Interviewer: The target is small, acid-soluble spore protein N from Fictibacillus.

Target sequence: MPYHKDKQQAFQAAQQGYEQAIQSSSMLEAGGEEYGSRLKSFNQQKEEALMQIENAMETASEHQRVELDKLKAELLAIESQHPQM

Starting minibinder sequence: PVTDEDIAEMQDRLTKLVTAFVKKNAPGLSKFNQEATVKIIMSKISTPLIAAADEMNELEAAQ

A model of the two together, with the target as the first chain:
Amino acid sequence: MPYHKDKQQAFQAAQQGYEQAIQSSSMLEAGGEEYGSRLKSFNQQKEEALMQIENAMETASEHQRVELDKLKAELLAIESQHPQM
Amino acid sequence: PVTDEDIAEMQDRLTKLVTAFVKKNAPGLSKFNQEATVKIIMSKISTPLIAAADEMNELEAAQ
């Protein structure tokens, strides 16, 4: 198919969204007075990443799908450690 | 052709090297943040690795 470029762009966007969510999660460990604001920011970044992952799944190659499943599982594992309040 | 198992093996080997690098060069980060750093680096590495594997397989299939 002539549009491999679109497939790569969607995968890269999902990967970048995942990375932004992981970076945001690094700010949760310390807790403190800003924890609520950081948790809200993390949950927003996580939900954006999950949507980008689901979008990328629509055009993913077999290898890309395996990677996207891993990224999704890692995001959900962080959520279980820092449940929303 | 490059398989899911080939990619997973390469990712596993690279994760070990990246983990050692992060531990050596960022020992002041908590364990959680060292692991987050490894995840970010591995995500950045995995994107071109998978793209290359797909391109190689497409090229081979076209011959």
């Amino acid at each position: 198919m002539p549009y491999h470029k679109d497939k790569q762009q969607a995968f890269q966007a999902a990967q970048q969204g995942y990375e932004q969510a992981i970076q945001s999660s690094s700010m949760l460990e310390a807790g403190g007075e800003e924890y609520g604001s950081r948790l809200k920011s993390f949950n927003q970044q996580k939900e954006e990443a999950l949507m980008q992952i689901e979008n990328a799944m629509e055009t993913a190659s077999e290898h890309q799908r395996v990677e996207l499943d891993k990224l999704k599982a890692e995001l959900l594992a962080i959520e279980s450690q820092h449940p929303q309040m | 052709p490059v398989t899911d198992e080939d990619i997973a093996e390469m990712q596993d080997r690279l994760t070990k090297l990246v983990t050692a690098f992060v531990k050596k060069n960022a020992p002041g980060l908590s364990k959680f943040n060292q692991e987050a750093t490894v995840k970010i680096i591995m995500s950045k590495i995995s994107t071109p690795l998978i793209a290359a594997a797909d391109e190689m397989n497409e090229l081979e299939a076209a011959q």

Every structure and binding outcome discussed here is computed rather than measured.

Would the binder edits I40Y and I50N together be expected to raise or lower binding?

Designer: Lower it sharply, most likely. In the starting design, which is our template, binder I40 rests against target E19, I22 and Q23, and binder I50 against target H63, Q64 and E67. The mutant cannot be placed reliably on the target, so its contacts are unknown. A bulky ring at 40 or a small polar group at 50 could each spoil the fit, and the pair leaves open which matters. The template stays.

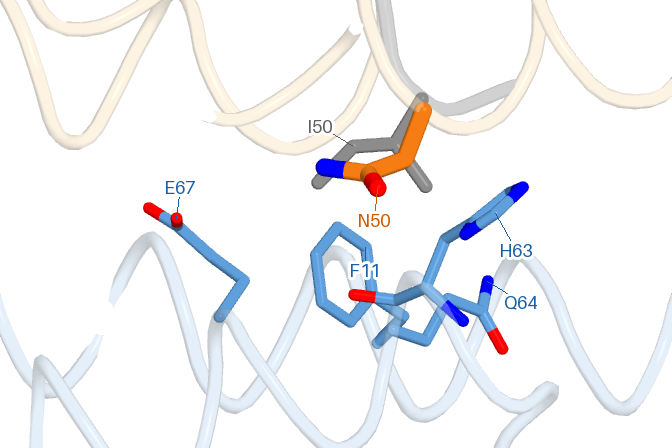
Binder edit I50N, laid onto the template's pose near target F11, H63, Q64 and E67, with the old side chain gray, the new one orange and target residues blue. Throughout, dashed lines are the polar contacts of just the one model drawn; the description keeps to bonds found in a majority of the models.

Interviewer: If Q11E and E58M go into the binder, is the complex more or less stable?

Designer: Less stable, by prediction. Binder Q11 hydrogen-bonds to target E67 and K70. Glutamate forms a salt bridge with K70 but brings a negative charge close to E67, which may outweigh that gain. Binder M58 also settles against target H4, which E58 only grazes, so the loss cannot be assigned to one edit. Neither is kept.

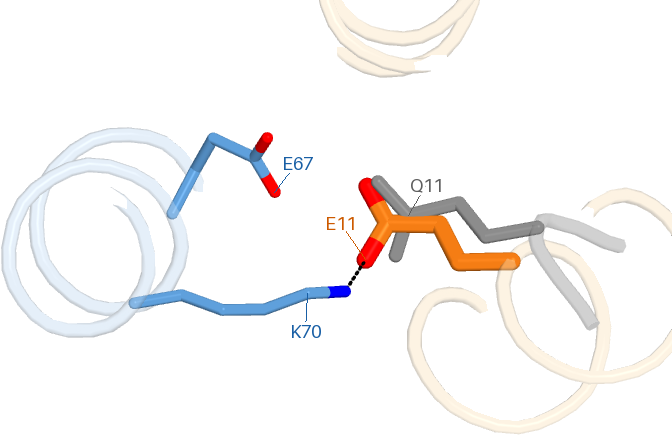
Binder edit Q11E beside target E67 and K70.

Interviewer: In the model, do N33S and I40V tighten or loosen the complex?

Designer: Neither; the modelled complex is about as stable as before, and the template stands. Valine at binder position 40 still meets target E19, I22 and Q23, so a slightly smaller hydrophobic side chain seems adequate. Serine at 33 nearly loses touch with target S26, and binder S30 gives up its hydrogen bond to target E29, at little apparent net cost.

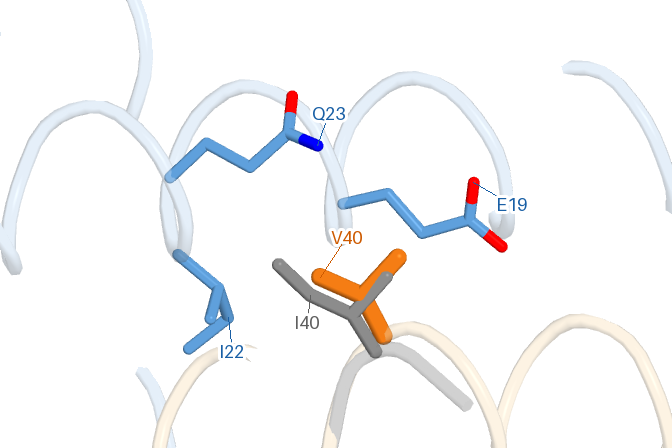
Binder edit I40V with target E19, I22 and Q23.

Interviewer: Good or bad for binding: V2I with Q11V?

Designer: Bad, according to the prediction, so both are dropped. Binder position 2 hydrogen-bonds to target H63 through its backbone, and isoleucine preserves that. Valine at 11, in the binder's first helix, cannot make glutamine's hydrogen bonds and only brushes target K70. Binder I40 also loses contact with target E19. The missing polar contacts are a plausible cause, though the edits are not separated.

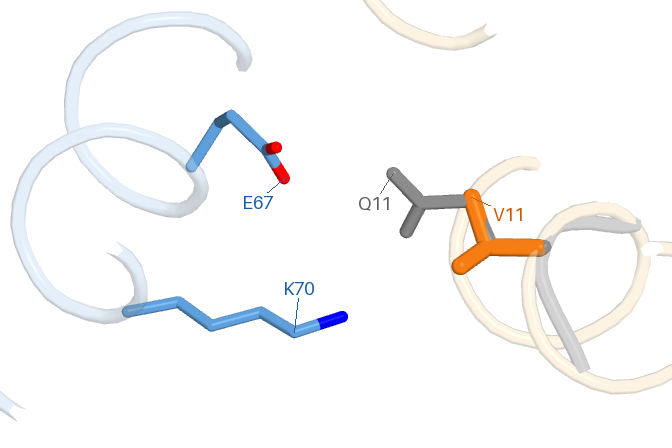
Binder edit Q11V near target E67 and K70.

Interviewer: Is D54S enhancing, neutral or detrimental for affinity?

Designer: Detrimental to predicted affinity. Binder D54, in the second helix, hydrogen-bonds to target S61. The shorter serine only skims target S61 and H63, and a new contact between binder F32 and target H82 does not compensate. Polarity alone seems insufficient without aspartate's reach or charge, and D54 stays.

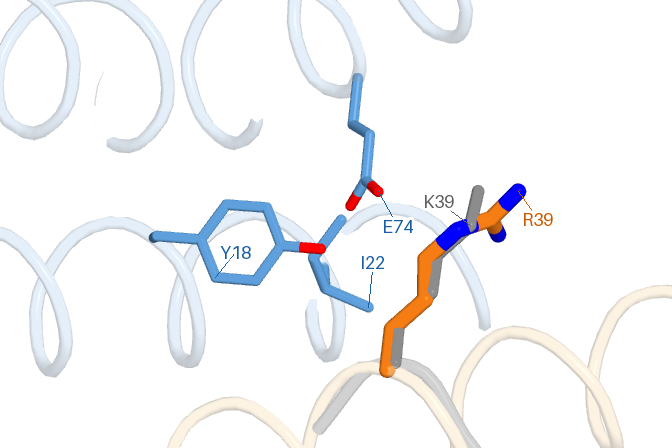
Binder edit K39R with target Y18, I22 and E74.

Interviewer: That skips over a mutant that comes just before D54S. How would you classify K39R with I50N, on the same template?

Designer: Strongly detrimental in the prediction, and neither edit is kept. Binder K39 lies against target I22 and E74, and arginine preserves its charge, but the mutant has no dependable bound arrangement to inspect. I50N is shared with the earlier mutant that behaves this way, which casts suspicion on losing the hydrophobic isoleucine without proving it. D54S then follows from the unchanged template.

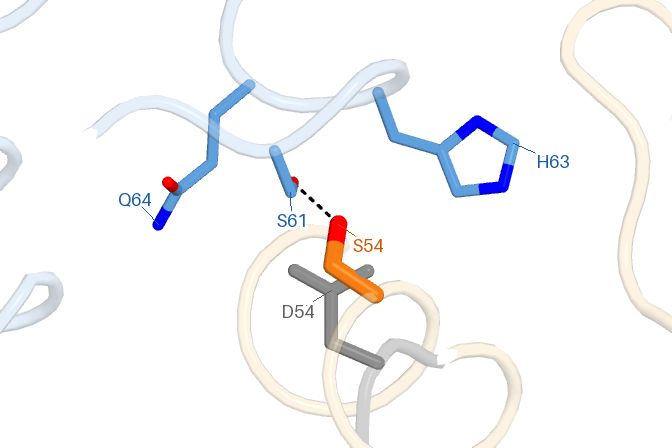
Binder edit D54S with target S61, H63 and Q64.

Interviewer: Relative to the template, would D4H be expected to raise or lower binding?

Designer: Neither; it likely leaves binding about the same. Binder D4 hydrogen-bonds to target H63 but sits against the similarly charged target E62. Histidine removes that repulsion, keeps the hydrogen bond and lies against target E62, H63 and V66, while binder T47 gains a hydrogen bond to target Q15. The contacts do not explain why no gain follows. The edit is set aside.

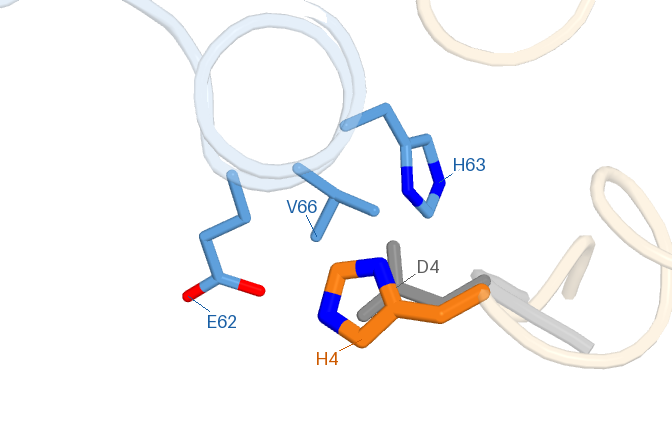
Binder edit D4H beside target E62, H63 and V66.

Interviewer: With D54Y in the binder, is the complex more or less stable?

Designer: Much less stable in the model. Tyrosine trades the hydrogen bond to target S61 for one to target H63 and leans on that residue. Binder V2 loses its backbone bond to H63, and binder D4 and I40 come away from target E62 and E19 respectively. The large ring may shift the binder as well as removing the S61 link. The template keeps aspartate.

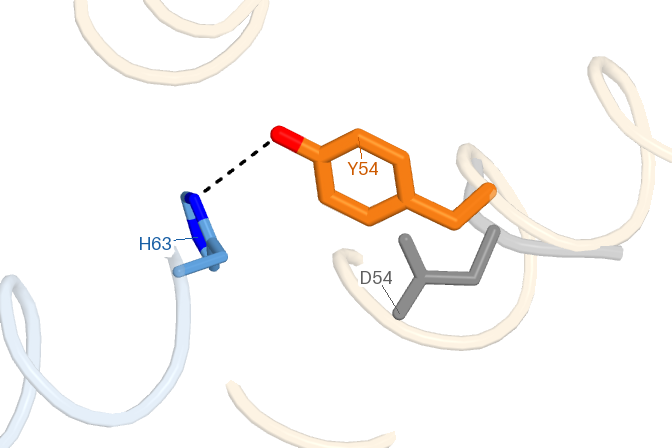
Binder edit D54Y near target H63, with the old binder laid onto the new pose.

Interviewer: Does S46T tighten or loosen the modelled complex?

Designer: It tightens the modelled complex, and this mutant becomes the template. Binder S46, in the second helix, hardly reaches target E67, whereas threonine sits against it. The added methyl group probably fills a small gap while preserving the hydroxyl. Elsewhere, binder F32 takes over from N33 in resting against target S26.

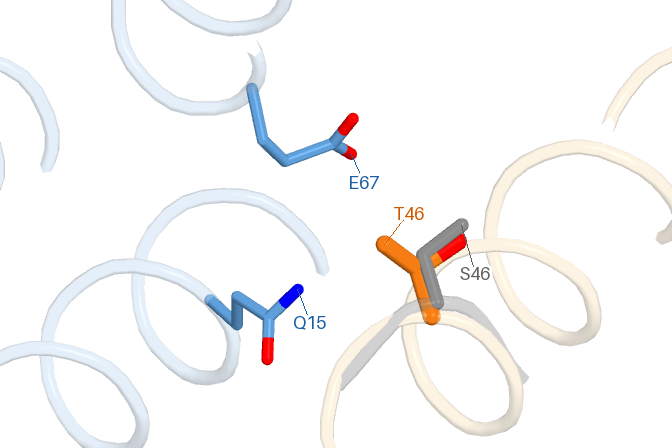
Binder edit S46T with target Q15 and E67.

Interviewer: Are S43L and D54M together good or bad for binding?

Designer: Very bad, as predicted binding goes, and neither is kept. Binder S43 nestles against target Y18 and E19, with a hydrogen bond to E19 and a backbone bond to target Q15. Binder D54 holds target S61. No trustworthy placement emerges for the mutant, but both edits replace hydrogen-bonding side chains with larger nonpolar ones, so either could contribute.

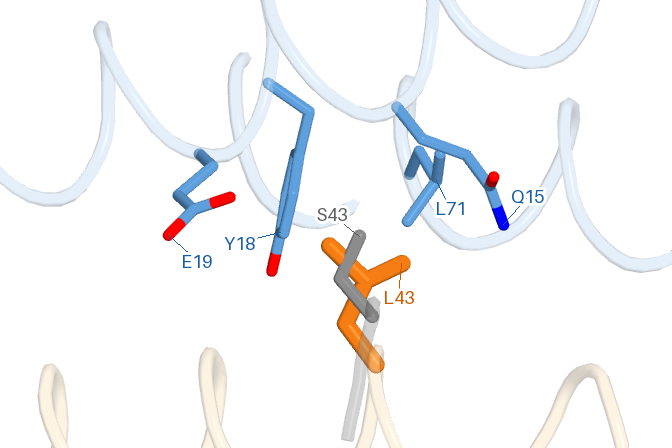
Binder edit S43L among target Q15, Y18, E19 and L71.

Interviewer: How would you classify I7V with N33R: enhancing, neutral or detrimental?

Designer: Enhancing for computed affinity, so both join the template. Valine at binder position 7 keeps isoleucine's contact with target H63. Binder N33 hydrogen-bonds to target E29 at this stage; arginine makes a salt bridge there and also hydrogen-bonds to the backbone of target S26. A long, positive side chain plausibly suits that acidic spot, although its share of the gain is not isolated.

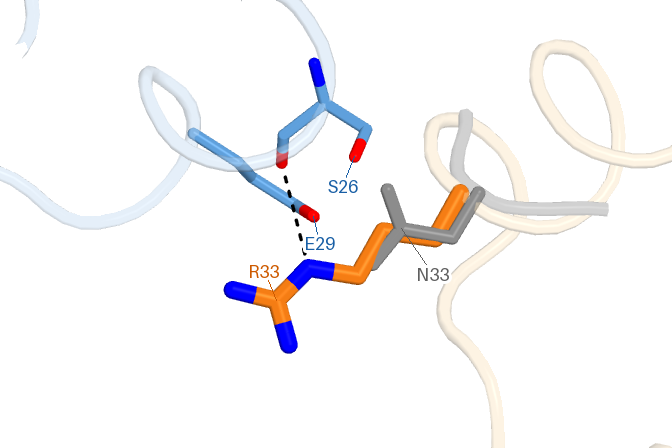
Binder edit N33R beside target S26 and E29.

Interviewer: What's the likely effect of D4E with S43E?

Designer: Likely a loss in binding, leaving the template as it is. Glutamate at binder position 4 stays near the negative target E62 and loses the hydrogen bond to target H63. At 43, glutamate touches target Q15, Y18, E19, E67 and L71 and adds a hydrogen bond to Q15. However, it gives up the bond to E19 and brings like charge near E67. Broader contact may not repay poorly matched charges.

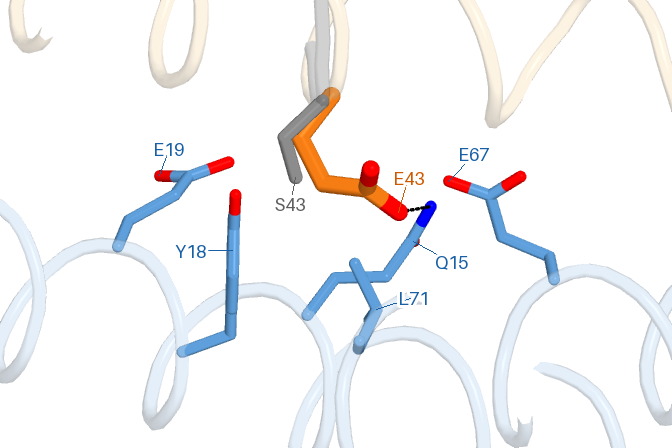
Binder edit S43E among target Q15, Y18, E19, E67 and L71.

Interviewer: Would you expect I50H to raise or lower binding?

Designer: Lower it greatly, most likely. Binder I50 spans target H63, Q64 and E67, while histidine engages only H63, albeit with a hydrogen bond. Binder V2 and D4 lose their own bonds to H63, and D4 no longer rests on target E62. This single edit supports the inference that position 50 needs a branched hydrophobic side chain, as the asparagine mutants suggest. Isoleucine stays.

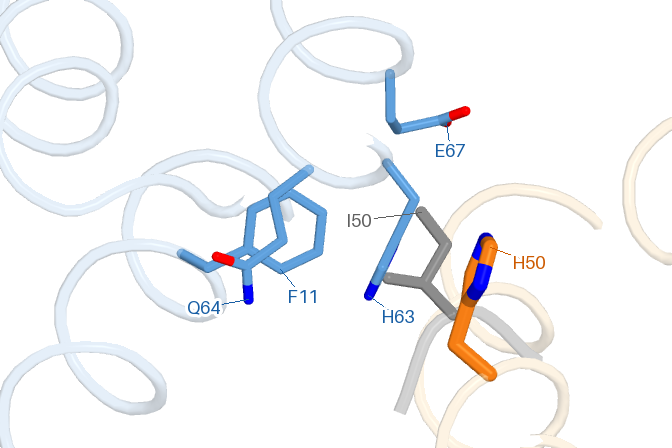
Binder edit I50H with target F11, H63, Q64 and E67.

Interviewer: If D4V and F32K go in, is the complex more or less stable?

Designer: More stable, by prediction, and both are carried forward. Valine at binder position 4 lies against target E62 and V66 without aspartate's repulsion. Binder F32 rests on target S25, S26 and E29; lysine keeps the S26 contact and hydrogen-bonds to the backbone of target S25 and L28. Exposed carbonyls where a helix ends often suit a positive group. Either edit could drive the gain, which comes despite lost hydrogen bonds from binder Q11 to target K70 and binder S30 to target E29.

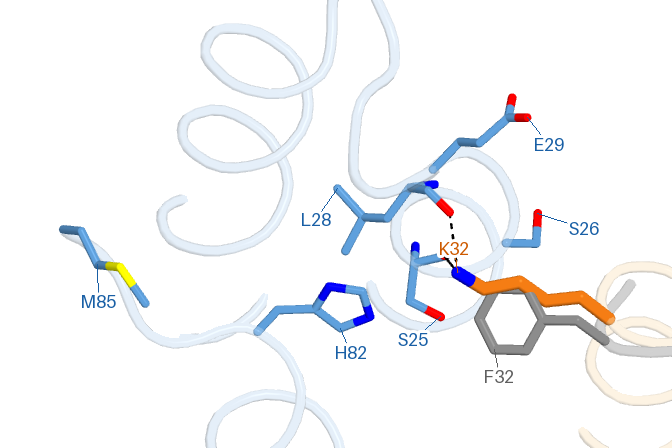
Binder edit F32K near target S25, S26, L28, E29 and H82.

Interviewer: In the model, do S43L and A53R tighten or loosen the complex?

Designer: They loosen the modelled complex severely, and both are discarded. Leucine at binder position 43 touches target Q15, Y18 and L71 but lacks serine's hydrogen bonds, and binder K44 no longer lies against target E19. Arginine at 53 bonds to target H63, which alanine scarcely reaches, while binder V7 loses contact with H63. Both regions rearrange, so the cause may be shared.

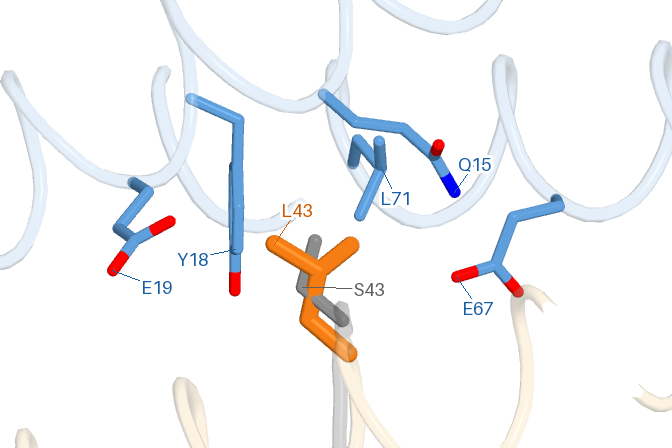
Binder edit S43L with target Q15, Y18, E19, E67 and L71.

Interviewer: Good or bad for binding: Q11W with E58M?

Designer: Bad for predicted binding, so the template stands. Tryptophan at binder position 11 leans on target K70 but forfeits the hydrogen bond to target E67. Binder position 58 merely exchanges a glancing contact with target M1 for one with target H4. Glutamate, valine and tryptophan at 11 all lose the E67 bond, suggesting that it matters, though each comes with another edit.

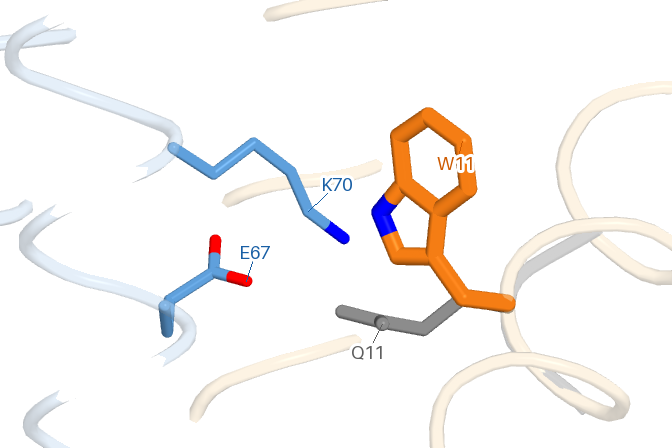
Binder edit Q11W beside target E67 and K70.

Interviewer: Is S43V enhancing, neutral or detrimental?

Designer: Detrimental to expected affinity, and serine stays. Valine preserves the backbone bond to target Q15 and fits against target Q15, Y18 and E19, but has no hydroxyl to bond with E19. Leucine and glutamate cannot readily donate that bond either. The site appears to prefer a small hydrogen-bond donor.

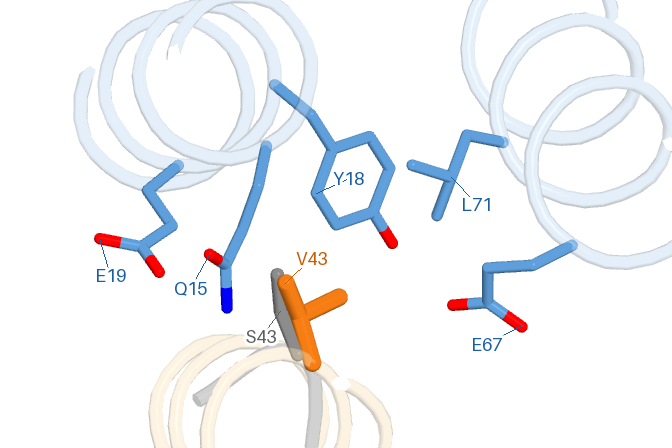
Binder edit S43V among target Q15, Y18, E19, E67 and L71.

Interviewer: What's the likely effect of A53V?

Designer: Likely no real change. Valine turns binder A53's faint contact with target H63 into a fuller one, and binder Q11 regains its hydrogen bond to target K70. Why these bring no benefit is unclear from the contacts. The edit is not adopted.

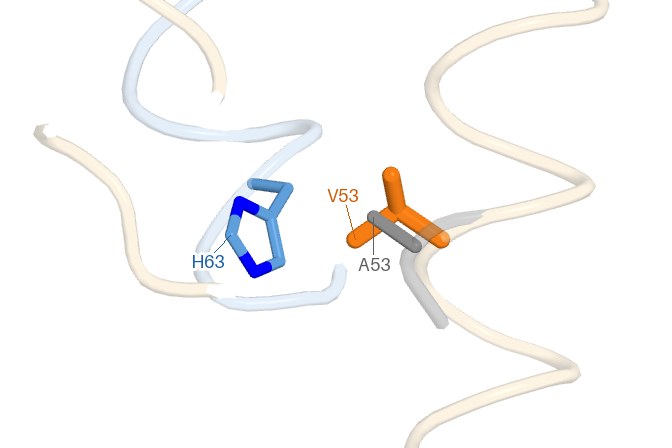
Binder edit A53V beside target H63.

Interviewer: Which design comes out best overall?

Designer: The template carrying D4V, I7V, F32K, N33R and S46T. It is predicted to bind far better than the starting design, and its interface is modelled with confidence.

Its sequence is: PVTVEDVAEMQDRLTKLVTAFVKKNAPGLSKKRQEATVKIIMSKITTPLIAAADEMNELEAAQ

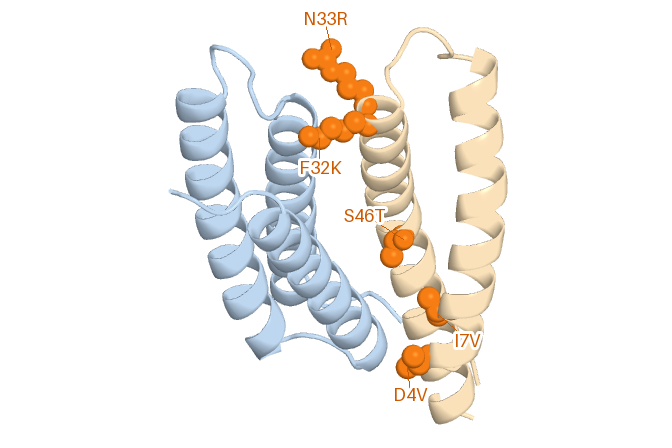
The whole final complex, with the target pale blue, the binder pale orange and side chains that differ from the start as orange spheres.

Interviewer: What does this target want from a binder?

Designer: Along the binder's second helix, the predictions favor a small hydrogen-bond donor at 43 for target E19, threonine at 46 against target E67, isoleucine at 50 across target H63, Q64 and E67, and aspartate at 54 for target S61. Single edits support each of these. Around them, binder K39 and I40 cover target I22, binder K44 pairs with target E19, and binder T47 bonds to target Q15.

Paired edits give less certain support to glutamine at binder position 11 for target E67, valines at 4 and 7 by target E62, H63 and V66, and positive side chains at 32 and 33. Of those last two, only K32 retains clear contacts in the final model, at target S25, S26 and L28.

The predictions argue against polar replacements at binder position 50, larger side chains at 43, giving up aspartate at 54, and new negative charge near target E67. They also give no reward for simply adding contact with target H63, and they tend to penalize bulkier residues there that displace existing interactions.